# Mutating a nanobody against a Pseudoalteromonas chalcone isomerase domain-containing protein

The target is a chalcone isomerase domain-containing protein from Pseudoalteromonas: MLGRLLLCLTLATNVAYASVAQKLIPSAKPVGDSPTLTYLFWDIYQATLYAPDGEFDTASPFILKLHYLRDLNGEEIAKRSIEEMKKQGFKDEVQLSAWFRQMRTIFPNVTNGTELYGLRTEQGSSRFYRGATLIGEVDDPQFTKHFFAIWLSENTSEPAMRKALLNEN

The starting nanobody, numbered sequentially along its chain, is: QVQLQESGGGLVQAGGSLRLSCAASAAGVRIDLMGWYRQAPGKERAAAAAADSRGTTFAADSVKGRFTISRDNAKNTVYLQMNSLKPEDTAVYYCAAGLNYSSFDDYWGQGTQVTVSS

Predicted structure:
């Protein structure tokens, strides 16, 4: 009659770690898909956009996660970001030069599997993380606007990626 | 400025082999990515195989095990050894080269015809 020992098969093997996105924005959920950027023959990174409750608004906090698939140095990443801003019509060379210097200081070398997070803060600044570690901030709303426009503007050089990130397929 | 010269295309019977070659003239410019796209009649251009300057290679699933890419960095030349050719491999093969990730510049050859008869 006592053969039903309740074994608490309890533990903790399913301890859910908060994702980096949820640590930065507690209600963060993906807005859309996780498309891959390809250059010529190589996959460069997989991108995911997170927002509170998965609801993107350019005037509210959001996170762009880049999961790198190829080794790049931080200077290449910064130069690419500047070239993308220029292609979208930003022409102030003095400002671009200043932003390049900030990004070159902030952006690390990456390898296959490195995850970088860009947070648009409530105040409109850009905070950057490698994994969960804060690696820098650009407290300039104009930078934040033009930096995230690289992926999220209608003028992006990667319109299929934008549509996938925003769930606008 | 980079210019690409392909060679080695032609007509071959199914099961045969061809070797494509692409030489880049790139005085003072370092080329990171070199490889081959192909375009079959009525199809979109698709990546076939590539190598970077560090020796990392890519091959499309449709050609894995049959095509081998190799690269001579000193000559800025990439080679595509195509074995066990099938009629489906019939296409114009284009050499493509990319300088680095920080720019959007890529360069394309004029293409070489490969025809695989059954």
């Amino acid at each position: 009659m006592l053969g039903r020992l309740l074994l608490c098969l309890t533990l903790a093997t399913n301890v859910a770690y908060a994702s980096v996105a949820q640590k930065l924005i507690p209600s963060a959920k993906p807005v859309g898909d996780s498309p891959t950027l390809t250059y010529l023959f190589w996959d460069i990174y997989q991108a995911t956009l997170y927002a509170p409750d998965g609801e993107f608004d350019t005037a509210s906090p959001f996170i762009l996660k880049l999961h790198y698939l190829r080794d790049l140095n931080g200077e290449e990443i910064a130069k690419r970001s500047i070239e993308e801003m220029k292609k979208q019509g930003f022409k102030d060379e003095v400002q671009l030069s200043a932003w390049f210097r900030q990004m070159r200081t902030i952006f690390p070398n990456v390898t296959n599997g490195t995850e970088l997070y860009g947070l648009r803060t409530e105040q409109g600044s850009s905070r950057f993380y490698r994994g969960a570690t804060l690696i820098g901030e650009v407290d300039d709303p104009q930078f934040t606007k033009h930096f995230f426009a690289i992926w999220l503007s209608e003028n992006t050089s990667e319109p299929a990626m934008r549509k996938a990130l925003l769930n606008e397929n | 400025q980079v210019q690409l010269q392909e060679s080695g295309g032609g007509l071959v019977q199914a099961g045969g082999s061809l070797r494509l070659s692409c030489a880049a003239s790139a005085a003072g410019v370092r080329i990171d990515l070199m490889g081959w796209y192909r375009q079959a009649p009525g199809k979109e251009r698709a990546a076939a195989a590539a190598a970077d300057s560090r020796g990392t290679t890519f091959a499309a699933d449709s050609v894995k095990g049959r095509f081998t890419i190799s690269r001579d960095n000193a000559k800025n030349t990439v080679y595509l050894q195509m074995n066990s050719l099938k009629p489906e491999d019939t296409a114009v093969y284009y050499c493509a080269a990319g300088l680095n990730y920080s720019s959007f510049d890529d360069y394309w050859g004029q293409g070489t015809q490969v025809t695989v008869s059954s």

All structures and binding outcomes here are predictions from computer models, not measurements.

## Round 1: D52->T and L99->W

In the nanobody's CDR2, D52 rests against target W42 and forms a salt bridge with target R70. In CDR3, L99 grazes target Y39.

The variant ranks far lower than the starting design and is dropped. It has no reliable pose, but threonine cannot replace the charge that pairs with R70, and tryptophan may be too bulky.

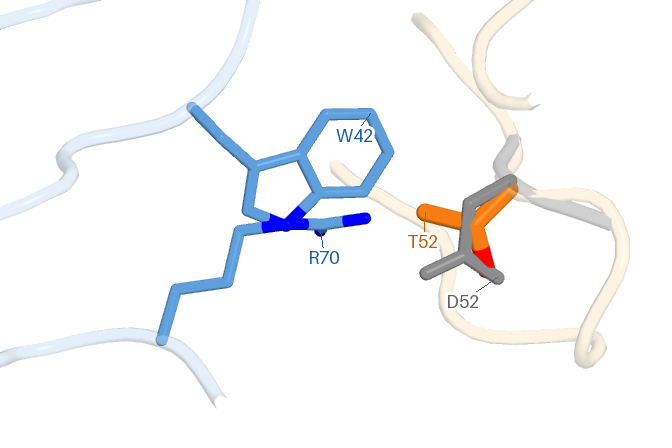
D52->T overlaid on the earlier pose, with the old side chain gray, the new one orange and target W42 and R70 blue. These views use one predicted model apiece and draw its polar contacts as dashes; the text follows the consensus of the predictions, so the two can differ.

## Round 2: T56->D and S102->G

T56 in CDR2 touches target W42, while S102 in CDR3 lies against the target's helical residues E76 and K79.

This pair ranks worse than the start, and its placement is uncertain. Aspartate may be a poor neighbor for the indole ring, and glycine may loosen CDR3.

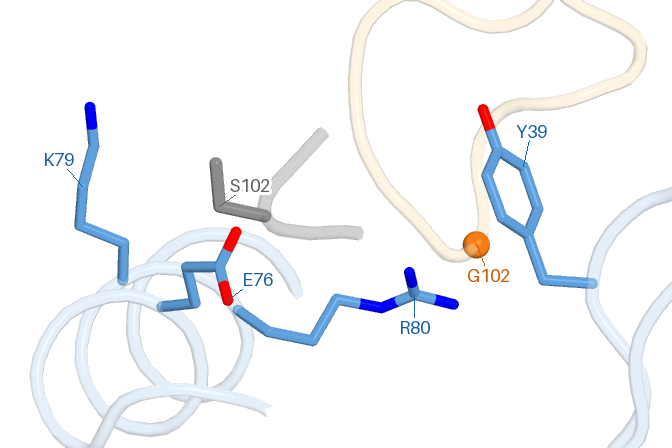
S102->G superimposed on the earlier pose beside target E76, K79 and R80.

## Round 3: S103->A and F104->L

In CDR3, S103 brushes target Y39 and R80, and F104 lies along target R80, E84 and K87.

The result is a far poorer predicted binder than the start. No dependable pose emerges to show whether the lost hydroxyl or the lost ring matters.

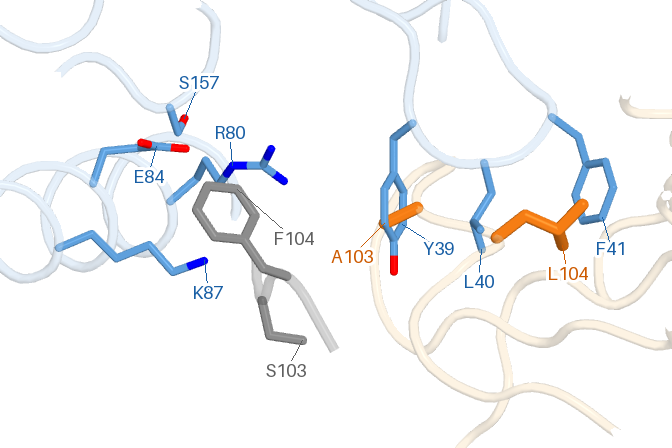
S103->A and F104->L on the earlier pose, near target Y39, R80, E84 and K87.

## Round 4: G35->S and F104->Y

G35 in CDR1 only just reaches target F41. F104, against target R80, E84 and K87, gains a hydroxyl.

By the score, the variant is far inferior to the start. Its pose is unresolved, though either new hydroxyl could be costly if buried without a partner.

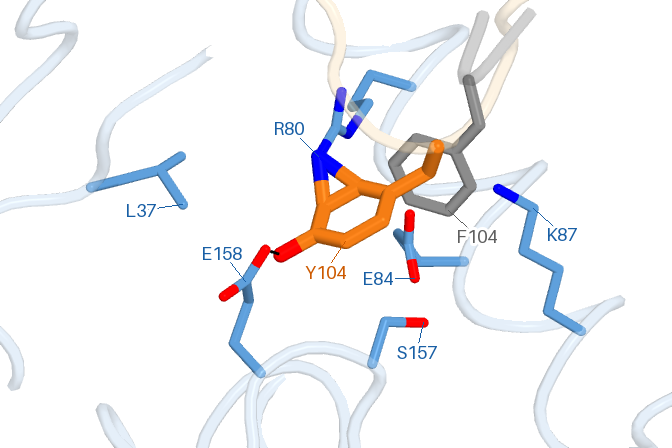
F104->Y with target L37, R80, E84 and K87.

## Round 5: G98->Y and Y101->P

In CDR3, G98 skims target Y39 and L40. Y101 nestles against target I44, L72 and R80, and its backbone hydrogen-bonds to R80.

The pair ranks far worse, leaving the start as the best design so far. No convincing pose results. Proline removes the aromatic ring and restricts the backbone, while tyrosine at 98 may crowd the loop.

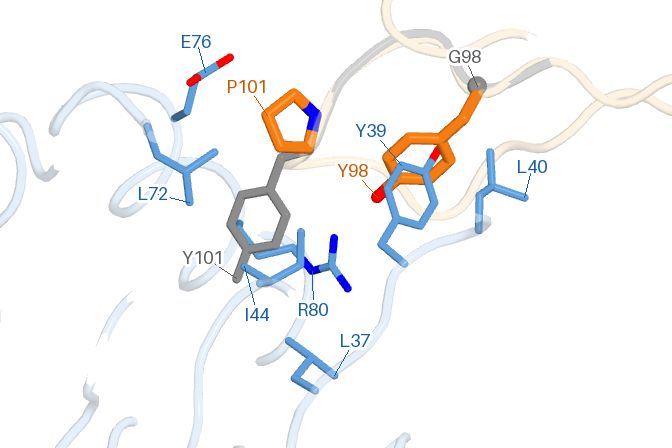
G98->Y and Y101->P placed on the earlier pose among target Y39, L40, I44, L72 and R80.

## Round 6: L33->I and F104->L

L33 in CDR1 contacts target Y39, L40 and W42, and F104 meets target R80, E84 and K87.

This variant ranks far higher than the start, and both mutations are carried forward. I33 keeps the old contacts and adds target F41. L104 now sits against target L37, Y39 and R80. Nanobody L99 gains a backbone hydrogen bond to target Y39, while S102 stops packing against target E76.

Isoleucine's branching may fit the hydrophobic patch better. F104->L also appears in the losing pair of round 3, which points toward I33 without isolating it.

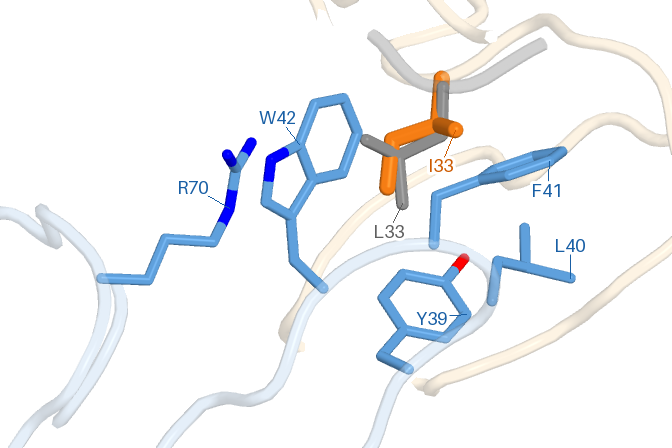
L33->I beside target Y39, L40, F41 and W42.

## Round 7: G35->V and L104->V

G35 lightly touches target F41, and L104 contacts target L37, Y39 and R80.

The double valine ranks far lower than the round 6 design and has no trustworthy pose. Valine may be too large at 35 and too short at 104.

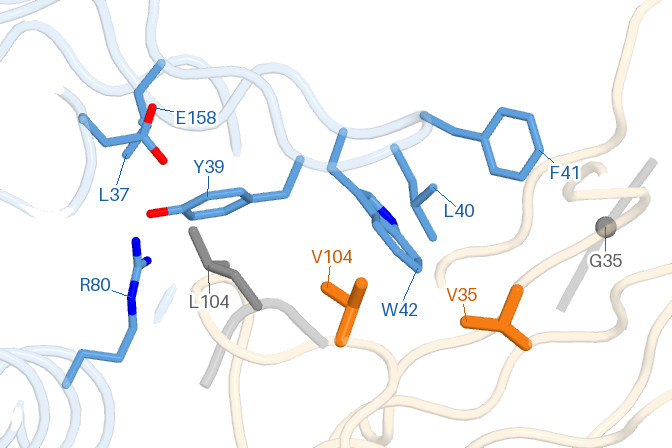
G35->V and L104->V with target L37, Y39, F41 and R80.

## Round 8: A50->R and Y101->D

A50 in CDR2 sits against target F41 and W42. Y101 contacts target I44, L72, E76 and R80.

Predicted binding is far poorer, so neither mutation is kept. The geometry is uncertain, but both put charge beside hydrophobic target residues, where shedding water is probably expensive.

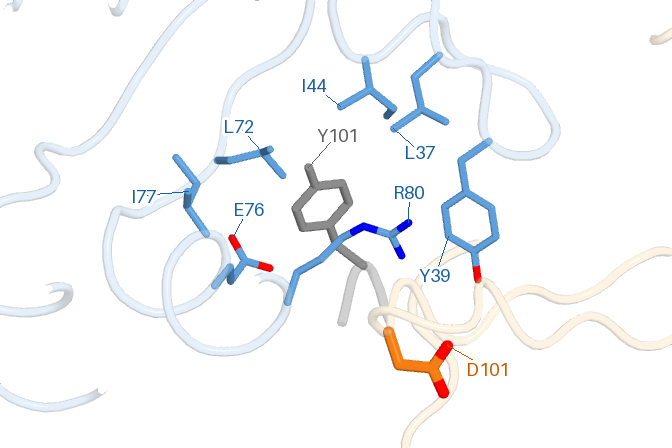
Y101->D overlaid on the earlier pose near target I44, L72, E76 and R80.

## Round 9: G98->F and Y101->Q

G98 makes glancing contact with target Y39 and L40, while Y101 lies among target I44, L72, E76 and R80.

The variant ranks far worse than the round 6 design, with no clear pose. As in round 5, position 98 gains a ring and 101 loses one, so crowding and lost packing are both plausible.

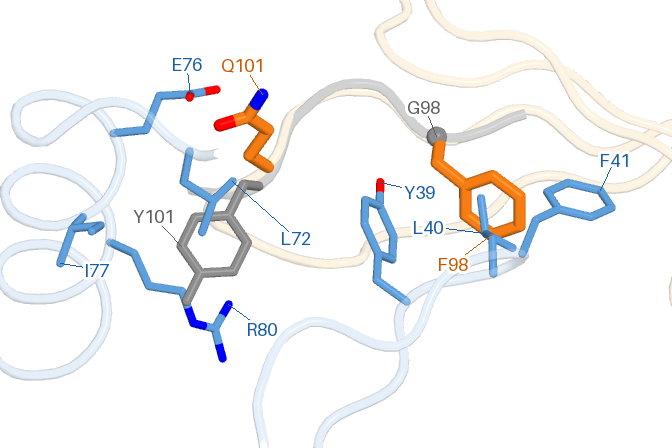
G98->F and Y101->Q on the earlier pose, with target Y39, L40, L72 and R80.

## Round 10: D32->E and L104->F

D32 in CDR1, initially salt-bridged to target R70, now only grazes it. L104, against target L37, Y39 and R80, returns to phenylalanine.

The pair is far superior by the score and becomes the best design so far. E32 makes no lasting target contact, and F104 keeps leucine's partners. Nanobody Y37 gains packing with target L40, as do T56 and Y101 with target W42. L99 loses its hydrogen bond to target Y39, and Y101 its packing with target I44 and R80.

The ring may fill the site beside target Y39 better than leucine, but E32 could act indirectly, and the contacts do not settle the cause.

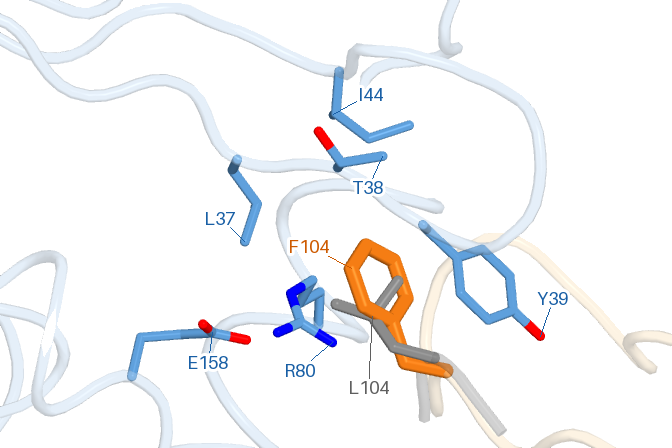
L104->F beside target L37, Y39 and R80.

## Round 11: G35->Q and F104->H

G35 lies at the edge of target F41, and F104 rests on target L37, Y39 and R80.

This variant ranks far lower than the round 10 design. The nanobody shifts: H104 hydrogen-bonds to target K87, and Q35 skims target Y39 and L40. I33 loses target L40 and F41, and framework Y37 loses its hydrogen bond to the L40 backbone. The new polar contacts apparently cannot repay those losses.

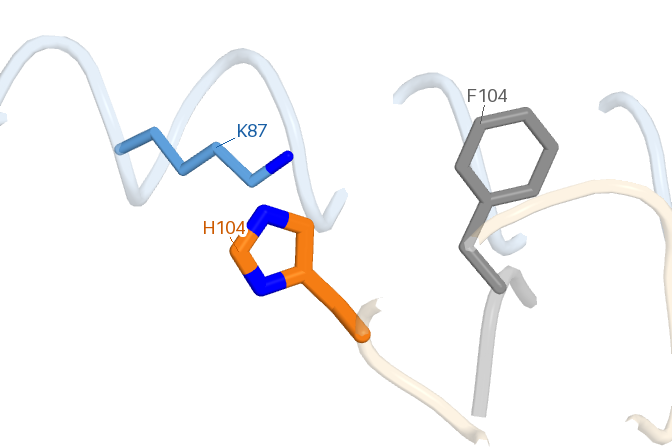
F104->H near target K87, with the old binder superimposed on the new pose.

## Round 12: G35->E and R54->Q

G35 brushes target F41. R54 in CDR2 forms a salt bridge with target E76 but also lies near the positive target R70.

The outcome is a far poorer predicted binder with no settled pose, and it is discarded. Glutamine removes the attraction along with the repulsion, and glutamate may fit badly beside F41.

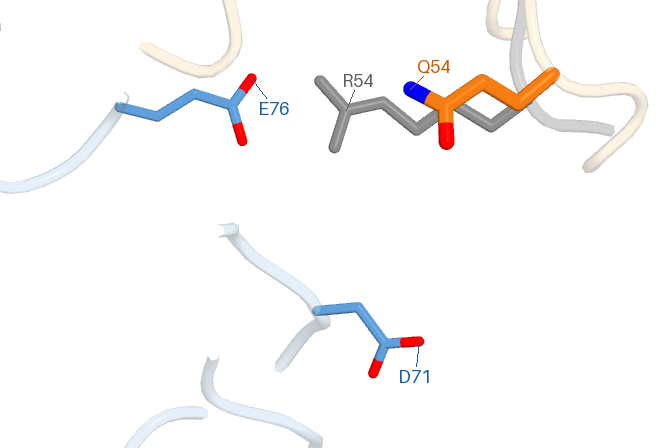
R54->Q placed on the earlier pose near target D71 and E76.

## Round 13: A50->W and S102->D

A50 touches target F41. S102 lies against target K79 and R80, with hydrogen bonds to the E76 backbone and, through its own backbone, to R80.

The pair ranks far worse than the round 10 design. In a shifted pose, W50 still meets F41, but D102 sits near the like-charged E76. I33 loses target Y39 and L40, and D52 loses its salt bridge with target R70. Bulk, repulsion or both may displace the nanobody.

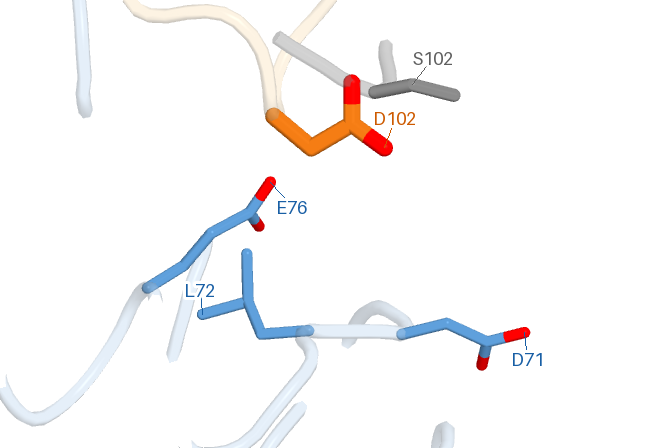
S102->D near target D71, L72 and E76, with the old binder laid over the new pose.

## Round 14: T56->Y and D105->K

T56 contacts target W42, and D105 in CDR3 hydrogen-bonds through its backbone to target Y39.

The variant ranks higher, and both mutations are kept. Y56 retains W42, reaches target R70 and D71, and hydrogen-bonds to D71. K105 preserves the backbone bond. L99 regains its bond to target Y39 and Y101 its contact with target I44, while target L40 gains framework W108 and loses I33.

Tyrosine's longer reach and hydroxyl offer a likely explanation, although the charge reversal at 105 may contribute.

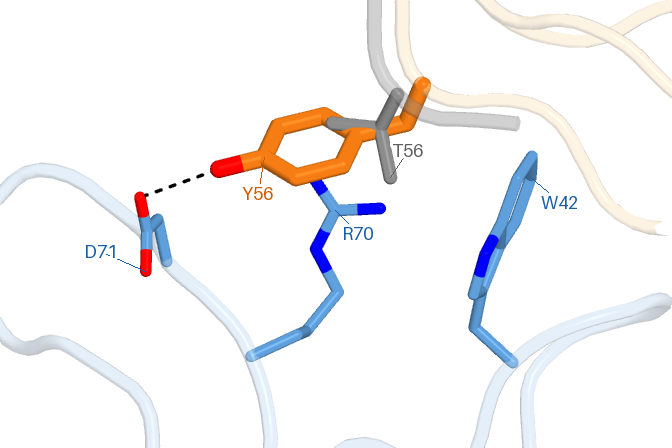
T56->Y with target W42, R70 and D71.

## Round 15: I33->V and A96->M

I33 contacts target Y39, F41 and W42, and A96 in CDR3 also meets F41.

By the score, this pair is far inferior to the round 14 design. Its placement is unreliable, but valine may leave a gap while methionine overfills the space around F41.

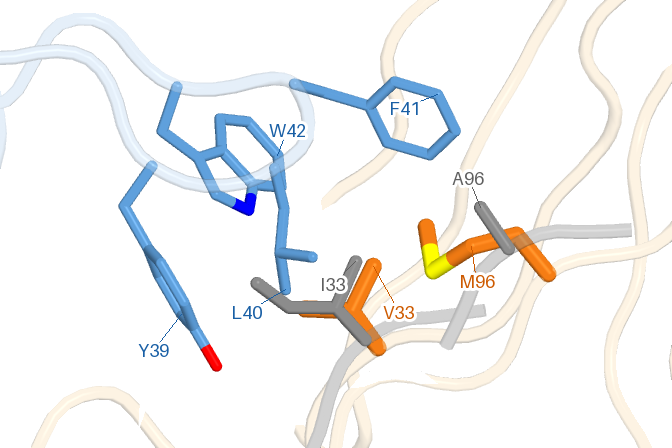
I33->V and A96->M around target Y39, L40, F41 and W42.

## Round 16: F104->I and D106->I

F104 lies against target L37, Y39 and R80, and D106 in CDR3 against target L40.

The variant ranks far lower and is set aside. I104 leaves L37 and Y39 for target R80, E83, E84 and K87, while I106 touches Y39 and L40. Y56 loses its hydrogen bond to target D71, and A96 loses target F41. The charged helix surface probably suits a hydrophobic residue at 104 less well.

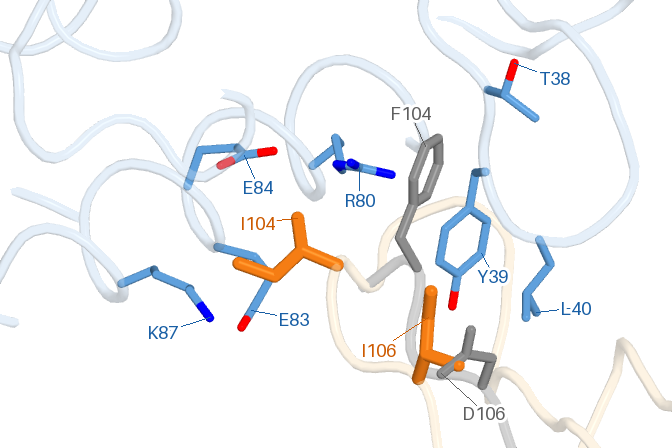
F104->I and D106->I with target Y39, L40, R80, E83, E84 and K87.

## Round 17: S102->R and D106->E

S102 hydrogen-bonds to the target helix at E76 and R80, and D106 touches target L40.

This is a far poorer predicted binder than the best design so far. R102 forms a salt bridge with E76, and E106 contacts target Y39 and L40. However, the pose moves, separating D52 from target W42 and R70, and I33 from Y39. The longer side chains seem to gain contacts at the expense of the existing fit.

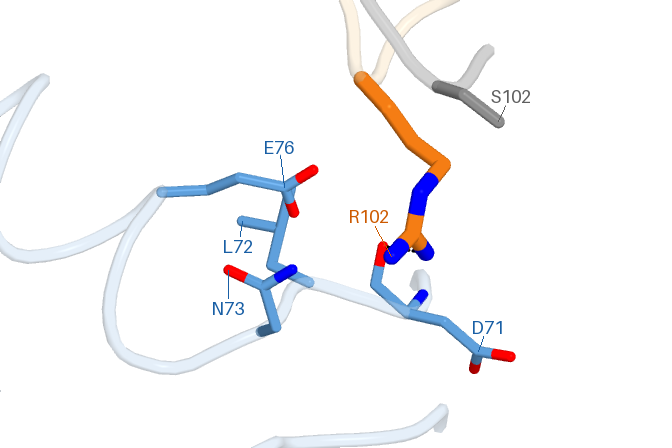
S102->R beside target D71 and E76, with the old binder overlaid on the new pose.

## Round 18: Y56->T and K105->L

Y56 spans target W42, R70 and D71, hydrogen-bonding to the last. K105 bonds through its backbone to target Y39.

The pair ranks far worse and is rejected, with no reliable pose. Threonine presumably gives up tyrosine's reach. Because this fall exceeds the rise in round 14, leucine at 105 may carry its own cost.

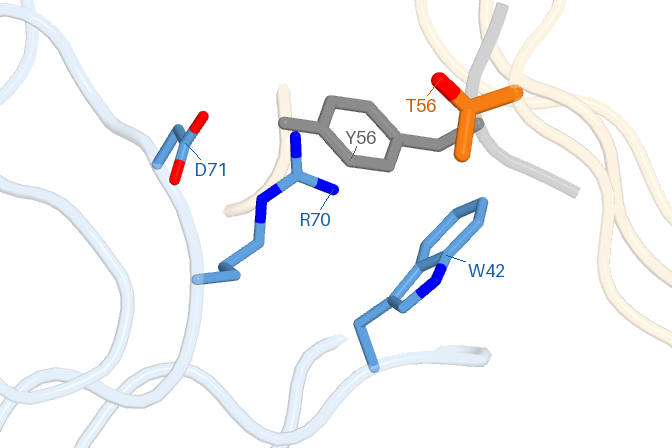
Y56->T on the earlier pose, beside target W42, R70 and D71.

## The design with D32->E, L33->I, T56->Y and D105->K

The round 14 design is the best overall, ranking far higher than the start with a confidently modelled interface: QVQLQESGGGLVQAGGSLRLSCAASAAGVRIEIMGWYRQAPGKERAAAAAADSRGYTFAADSVKGRFTISRDNAKNTVYLQMNSLKPEDTAVYYCAAGLNYSSFKDYWGQGTQVTVSS

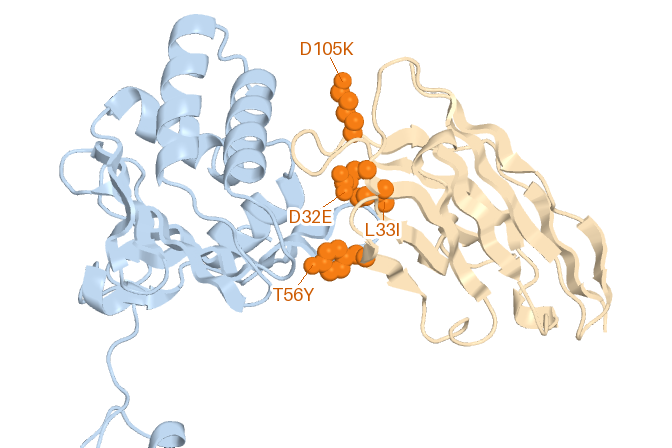
The final complex, with the target pale blue, the nanobody pale orange and side chains that differ from the start as orange spheres.

## What this target wants from a binder

The predictions favor a close hydrophobic fit around target Y39, L40, F41 and W42. The nanobody supplies it with I33, aromatic Y37 and F58, and small A47, A50 and A96. Backbone hydrogen bonds from L99, N100 and K105 hold target Y39.

Around that core, they favor acidic D52 opposite target R70, tyrosine at 56 reaching target D71, and tyrosine at 101 against target I44 and L72. Small, polar S102 suits the target helix, and phenylalanine at 104 suits the site formed by target L37, Y39 and R80.

They disfavor variants that enlarge nanobody G35, G98, A50 or A96, remove the ring at 101, put charge at 102 or add polarity at 104. Since every mutation comes paired with another, these single-position preferences remain inferences.